Target, the mRNA interferase YoeB from the Parcubacteria group: MRIFFTSRFERSFKGLVSQLQQLARMKIDLFRESPFHPTLHTHKLSNSELWAFSVDNKNRVIFRFQKDGEALLINIGDHSIYRKIA

Starting binder, a nanobody: QVQLQESGGGTVQPGGSLKLSCSAAPESGYSIDAMGWFRQAPGQEREFVAGIVLDIGSKYYADSVKGRFTISRDNAMNAVYLQMNSVKAEDTAVYYCAALAQNLYGSGPNYEKYWGQGTQVTVSS

Co-folded model of the target and the binder:
Amino acid sequence: MRIFFTSRFERSFKGLVSQLQQLARMKIDLFRESPFHPTLHTHKLSNSELWAFSVDNKNRVIFRFQKDGEALLINIGDHSIYRKIA
Amino acid sequence: QVQLQESGGGTVQPGGSLKLSCSAAPESGYSIDAMGWFRQAPGQEREFVAGIVLDIGSKYYADSVKGRFTISRDNAMNAVYLQMNSVKAEDTAVYYCAALAQNLYGSGPNYEKYWGQGTQVTVSS
């Protein structure tokens, strides 16, 4: 699957501690192979065109499905990032 | 609730083809966001095979099935299909239809994952 990143995602990712960046890379690689893998808990956000998957218990990636085999990753962080896009 | 019913499983030779079907029957107040297929071989974890995001129609595949399997939907029949081509022994598994759905009247995060009962696919050489 082809993954694109927004500038917001890149800035937020750079702000994560190194261990969380490493875990996020592993989860993004899993998402690339299997976007609906059970451990990702991929789901659509209520009343939105946006989706989320889990990095860990506290941290999520916000994304959009685009075309067949494509997705745009928009933001990463704790659950507070939902307020920035709702 | 969303009820899912699979059909079309069976025995197929390596290199052959098979088509699986799944019909969805959502109860009032439920909206299906995505449907797809998972599979589980004996002694293995259930793995993603293919999925379709229903509102935009985009399709997604596990790397192990890309170019061999095609997911499709029939809006008139509220159904999804998995066309399995060029099958291999490694494709032998129980195939489960799955749906991601929301309860439109629930409060908070209320997505739910629903499963069919599974249909056996056996690739015998």

The site on the target comprises a largely looped stretch from Glu33 to Ser46, the strand residue Trp51, a strand and turn from Phe65 to Glu70, and Met1. Nanobody numbering is sequential along the chain.

All structures and binding effects here are model predictions, not experimental findings. Each candidate is made from, and compared with, the best design so far, called the template. Edits are always to the binder.

## Candidate 1

Problem: Is the D33T, V53P, I56P, E112Y candidate predicted to gain or lose affinity?

Solution: It is predicted to lose a great deal, and cannot be placed reliably. In the template, CDR1 Asp33 rests against target Lys44 and Trp51, CDR2 Val53 and Ile56 cover target Phe65, and CDR3 Glu112 has no lasting contact. The prolines may distort CDR2, but no edit is isolated.

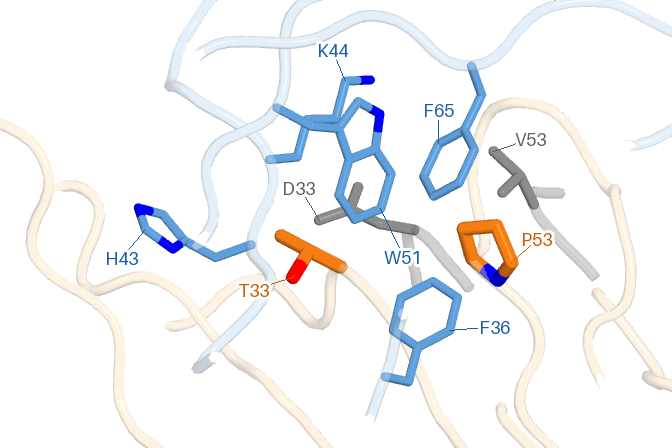
V53P and D33T near target Lys44, Trp51 and Phe65, with old side chains gray, new ones orange and target residues blue. Only one of the repeated predictions is pictured each time, with dashes for its possible hydrogen bonds; a bond that most other predictions lack is treated as absent in the text.

## Candidate 2

Problem: Is Y111W predicted to improve on the template?

Solution: Yes, and it becomes the template. In CDR3, Tyr111 lies against target His43, while tryptophan reaches His41 too. Its broader ring plausibly covers the histidines better. Elsewhere, binder Asp63 gains a backbone hydrogen bond with target Glu33.

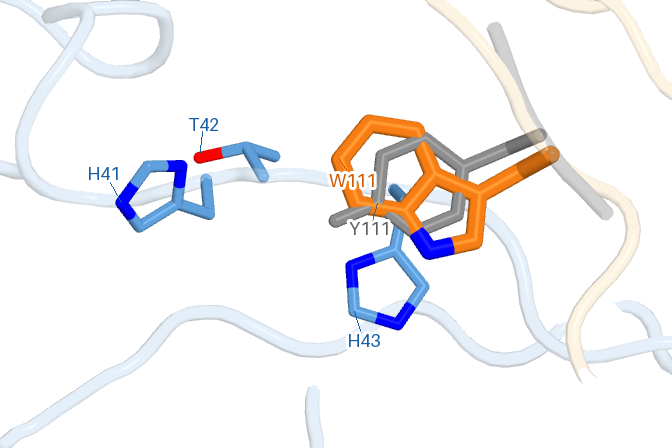
Y111W beside target His41, Thr42 and His43.

## Candidate 3

Problem: In the model, is D55N a help, a hindrance or neither?

Solution: A hindrance. CDR2 Asp55 forms a salt bridge with target Lys44, which asparagine only grazes. The two side chains are similar in size, so the lost negative charge is the likely cause.

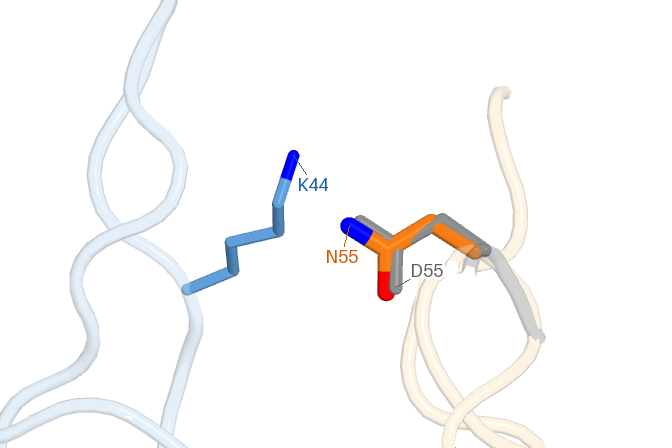
D55N beside target Lys44.

## Candidate 4

Problem: How is the Y60W candidate expected to bind compared with the template?

Solution: Far more weakly, by prediction. CDR2 Tyr60 nestles among target Met1, Pro35, Phe65 and Gly69 and hydrogen-bonds to the backbone of Gln66, Lys67 and Glu70. Tryptophan keeps the packing but loses those bonds, suggesting that ring surface cannot substitute for a well-placed hydroxyl.

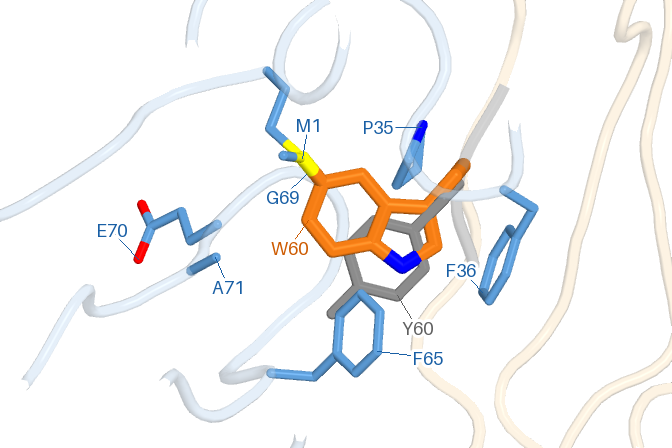
Y60W among target Met1, Pro35, Phe65, Gly69 and Glu70.

## Candidate 5

Problem: Do D55N, S58G, Y60H and L100W together raise or lower predicted affinity?

Solution: They lower it sharply, leaving no dependable pose. They remove the Asp55 charge, the Tyr60 hydroxyl and the CDR2 Ser58 side chain, which bonds to target Gln66's backbone. CDR3 Leu100, against target Phe36, also grows bulkier. Any of these could contribute.

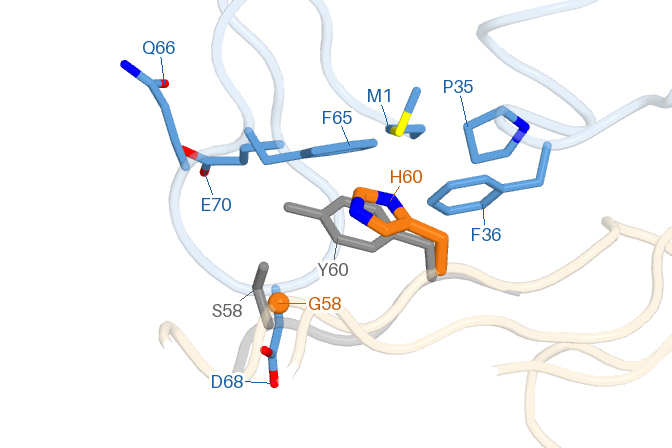
Y60H and S58G laid onto the template's pose, near target Pro35, Phe65 and Gln66.

## Candidate 6

Problem: Is V53A with Y60L a predicted improvement?

Solution: No, a large step backward, with an uncertain pose. Alanine offers less surface than Val53 to target Trp51 and Phe65, and leucine cannot make Tyr60's side-chain hydrogen bonds. Both edits may loosen CDR2's hold.

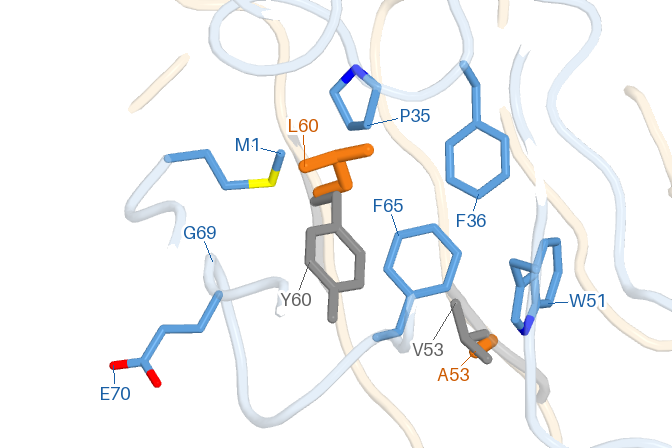
Y60L and V53A laid onto the template's pose, near target Pro35, Trp51 and Phe65.

## Candidate 7

Problem: What is the computed verdict on D33Y, G57L, S58N and L100N?

Solution: A severe hindrance, and no pose is trustworthy. Bulk replaces Asp33, beside target Lys44 and Trp51, and CDR2 Gly57, which skims target Asp68. Asparagines replace Ser58 and the hydrophobic Leu100. Crowding or poorer packing on target Phe36 could be responsible.

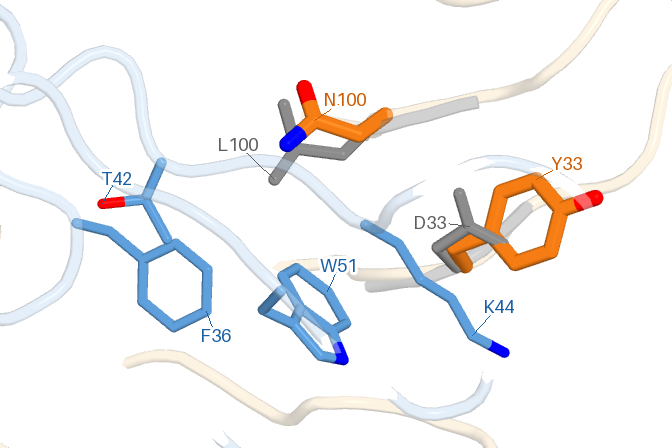
D33Y and L100N laid onto the template's pose, near target Phe36, Lys44 and Trp51.

## Candidate 8

Problem: How does predicted binding change with I56E and L100F?

Solution: It becomes far weaker, and the binder's position is unresolved. Glutamate puts a charge where Ile56 meets target Phe65, and phenylalanine enlarges the side chain facing target Phe36. Either could spoil a hydrophobic fit.

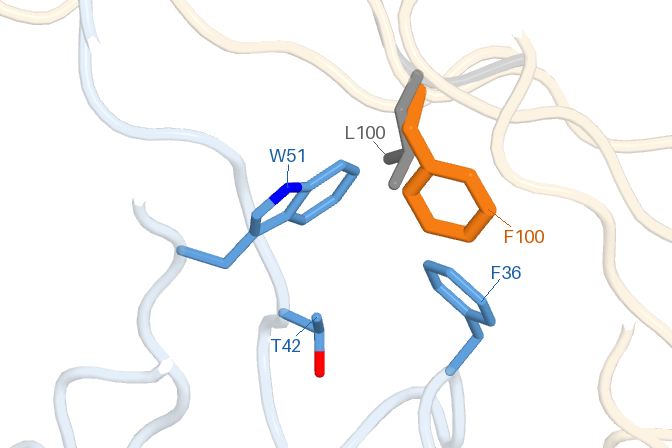
L100F near target Phe36, Thr42 and Trp51.

## Candidate 9

Problem: Does the D33S, I56V, Y60G, N110K candidate gain or lose modelled affinity?

Solution: It loses heavily, with no convincing pose. Asp33 and Ile56 shrink, Tyr60 loses its whole side chain, and lysine replaces CDR3 Asn110, which hydrogen-bonds to target Ser46. Emptying the tyrosine's pocket is a plausible cause, though not a separable one.

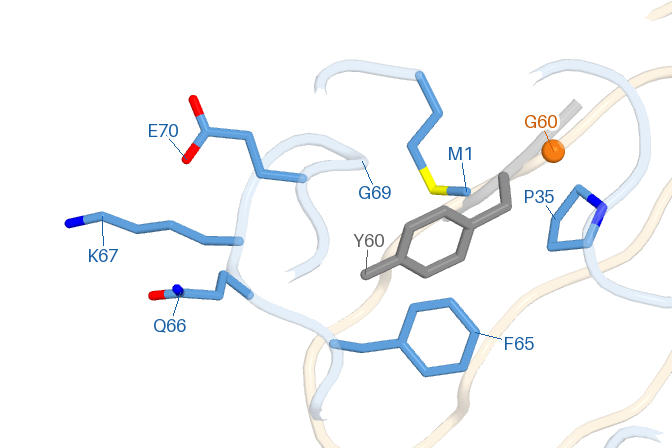
Y60G near target Met1, Pro35, Phe65 and Glu70.

## Candidate 10

Problem: Is W111I expected to improve on the template?

Solution: No, a step backward. Tryptophan covers target His41 and His43, whereas isoleucine touches His43 and Lys44, abandoning His41. A flat ring seems to suit these histidines better than a branched aliphatic group.

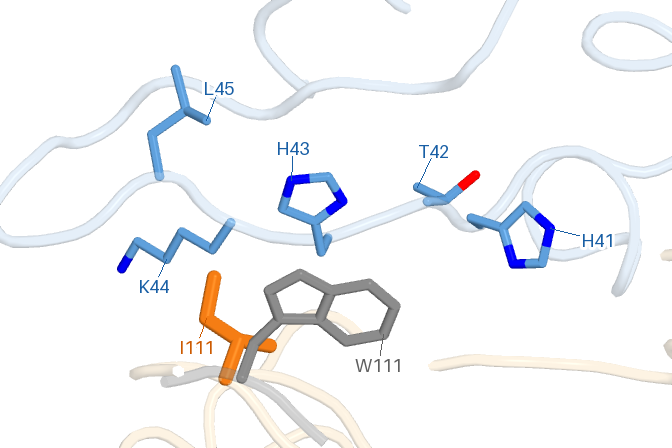
W111I near target His41, His43 and Lys44.

## Candidate 11

Problem: Are I56L, S58L, Y60H and L100I predicted to help or hinder?

Solution: Together they hinder greatly, and the model settles on no pose. The edits at 56 and 100 reshape side chains facing target Phe65 and Phe36. Those at 58 and 60 remove hydroxyls that bond to the target's backbone, perhaps the costlier change.

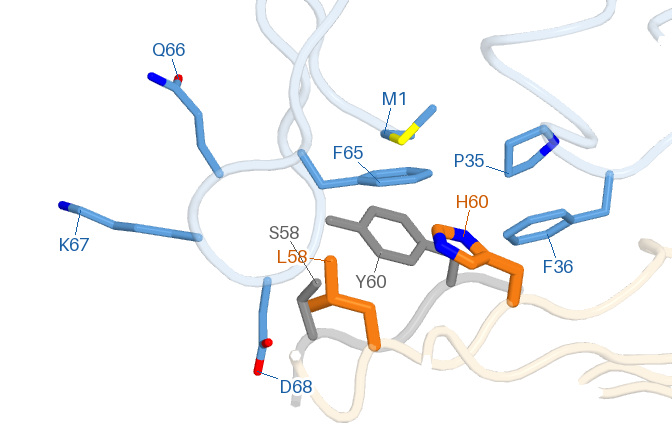
Y60H and S58L near target Phe65, Gln66, Lys67 and Asp68.

## Candidate 12

Problem: How is the Y60H, W111N candidate expected to bind?

Solution: Far more weakly than the template, by prediction, and without a reliable pose. Histidine is shorter than Tyr60 and may not reach the target's backbone, while asparagine leaves no ring for target His41 and His43.

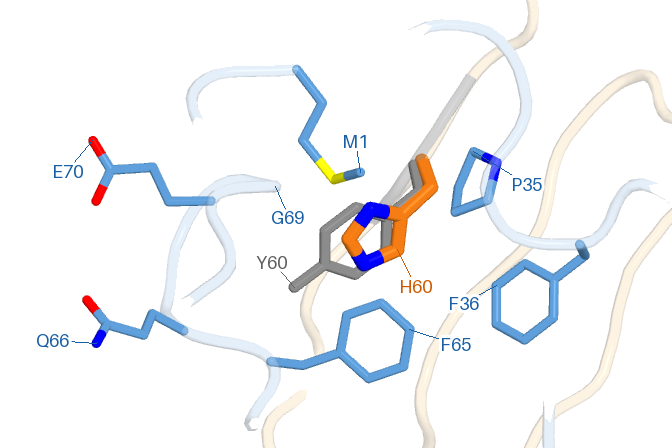
Y60H among target Met1, Pro35, Phe65 and Glu70.

## Candidate 13

Problem: Does V53F with I56T gain or lose predicted affinity?

Solution: It loses a great deal, and its placement is uncertain. Both original residues lean on target Phe65, with Val53 also touching Trp51. Phenylalanine may crowd this patch, or threonine may be too polar for it.

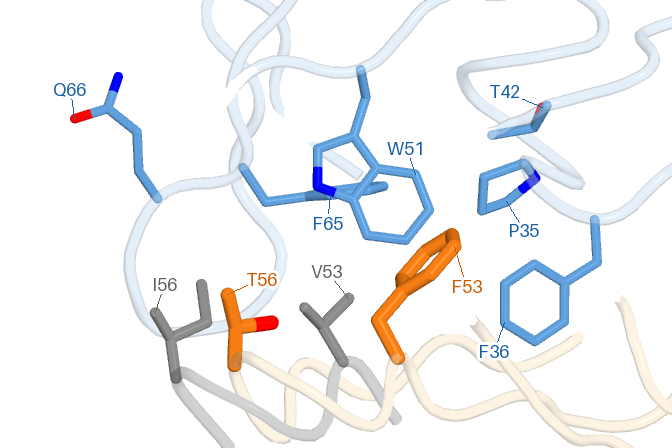
V53F and I56T near target Phe36, Trp51 and Phe65.

## Candidate 14

Problem: Is S58G with K113Y a predicted improvement?

Solution: Yes, and both edits enter the template. Glycine gives up Ser58's bond to target Gln66 and contact with Lys67. In CDR3, Lys113 only brushes target Phe36 and Pro38, whereas tyrosine hydrogen-bonds to the backbone of Thr42. Binder Leu100 also shifts from target Phe36 to His43 and Trp51. The new bond may outweigh the losses, but neither edit is tested alone.

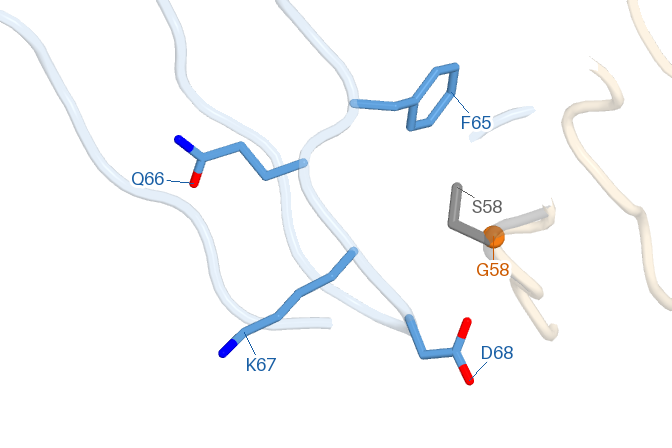
S58G near target Gln66, Lys67 and Asp68.

## Candidate 15

Problem: What is the model's verdict on D33E?

Solution: A hindrance. Glutamate keeps Asp33's packing on target Lys44 and Trp51 and adds a salt bridge with Lys44, while binder Gln102 trades a hydrogen bond to target Ser46 for one to Lys44's backbone. These contacts do not clearly explain the decline.

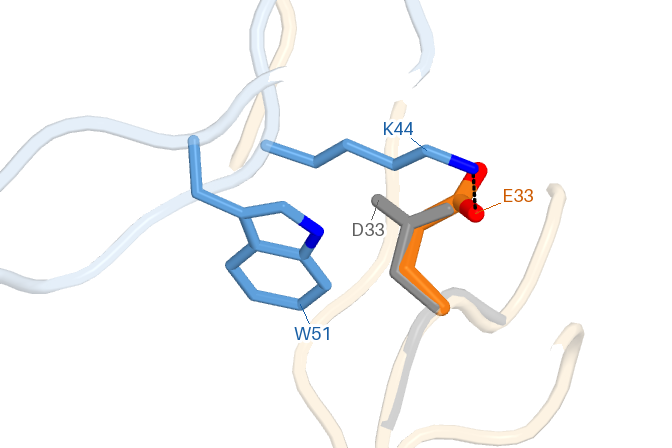
D33E beside target Lys44 and Trp51.

## Candidate 16

Problem: How does predicted binding change with D55W, K59R, N110L and Y113H?

Solution: It weakens drastically, leaving the pose in doubt. The edits remove side chains that bond with target Lys44, Ser46 and Thr42, a likely combined cost. CDR2 Lys59 holds target Asp68 and Gly69 through its backbone, which arginine could in principle also do.

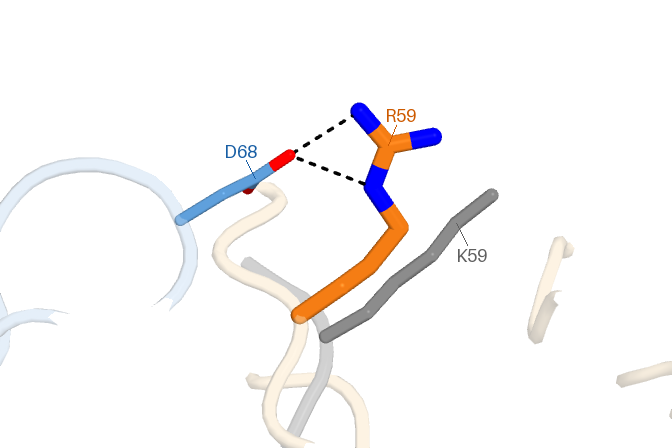
K59R beside target Asp68.

## Candidate 17

Problem: Do G58S, L100I, L104S and W111Y together raise or lower predicted affinity?

Solution: They raise it, and all are kept. Ser58 regains its bond to target Gln66 and contact with Lys67. Ile100 meets target Phe36 instead of His43 and Trp51. Tyr111 lacks the hydrogen bond tryptophan had formed with target His43, but covers both His41 and His43. CDR3 position 104 has no lasting contact either way. Binder Tyr113 adds contacts with target Phe36 and Pro38. Better seating around Phe36 may help, but no single edit can be credited.

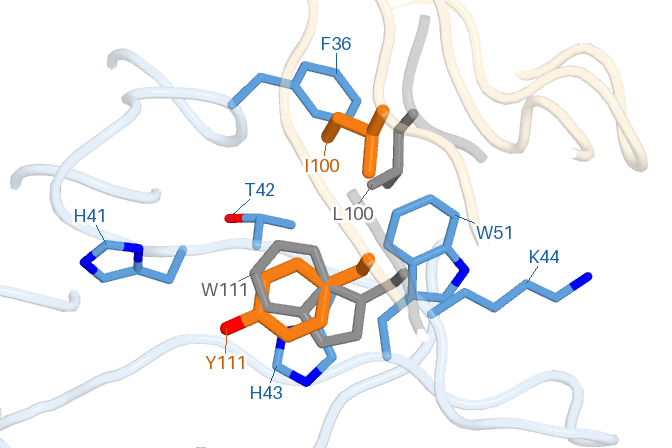
L100I and W111Y near target Phe36, His41, His43 and Trp51.

## What the target wants

Candidate 17 is the best design overall, with a confidently modelled interface and much better predicted binding than the start. Its net edits are L100I, L104S and K113Y.

Final binder: QVQLQESGGGTVQPGGSLKLSCSAAPESGYSIDAMGWFRQAPGQEREFVAGIVLDIGSKYYADSVKGRFTISRDNAMNAVYLQMNSVKAEDTAVYYCAAIAQNSYGSGPNYEYYWGQGTQVTVSS

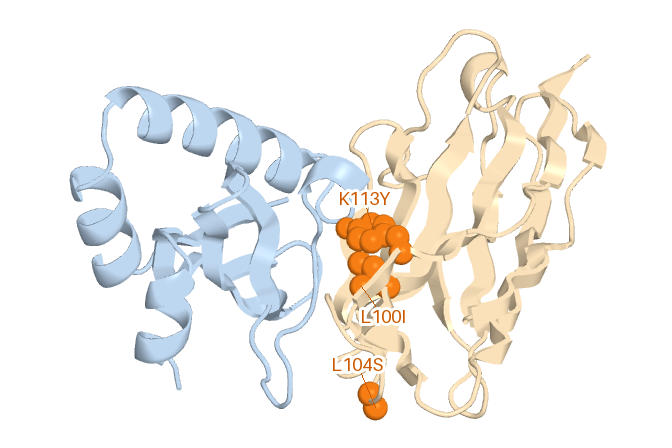
The final complex, with the target pale blue, the binder pale orange and side chains that differ from the start as orange spheres.

In CDR2, the predictions favor tyrosine at 60, to pack near target Phe65 and bond to the neighbouring backbone, and a negative charge at 55 for target Lys44. They also favor keeping the aliphatic Val53 and Ile56 on target Phe65, though these are only edited in combination. Position 58 accepts serine or glycine.

In CDR3, they favor an aromatic ring at 111 for target His41 and His43. The best design also has isoleucine at 100 against target Phe36, asparagine at 110 for Ser46, and tyrosine at 113 bonding to the backbone of Phe36 and Thr42. Framework Phe38 and Phe48, never edited, pack around the target's Phe36 loop.

The predictions argue against replacing Tyr60, neutralizing Asp55, putting isoleucine at 111, or lengthening Asp33 to glutamate, even for an extra salt bridge.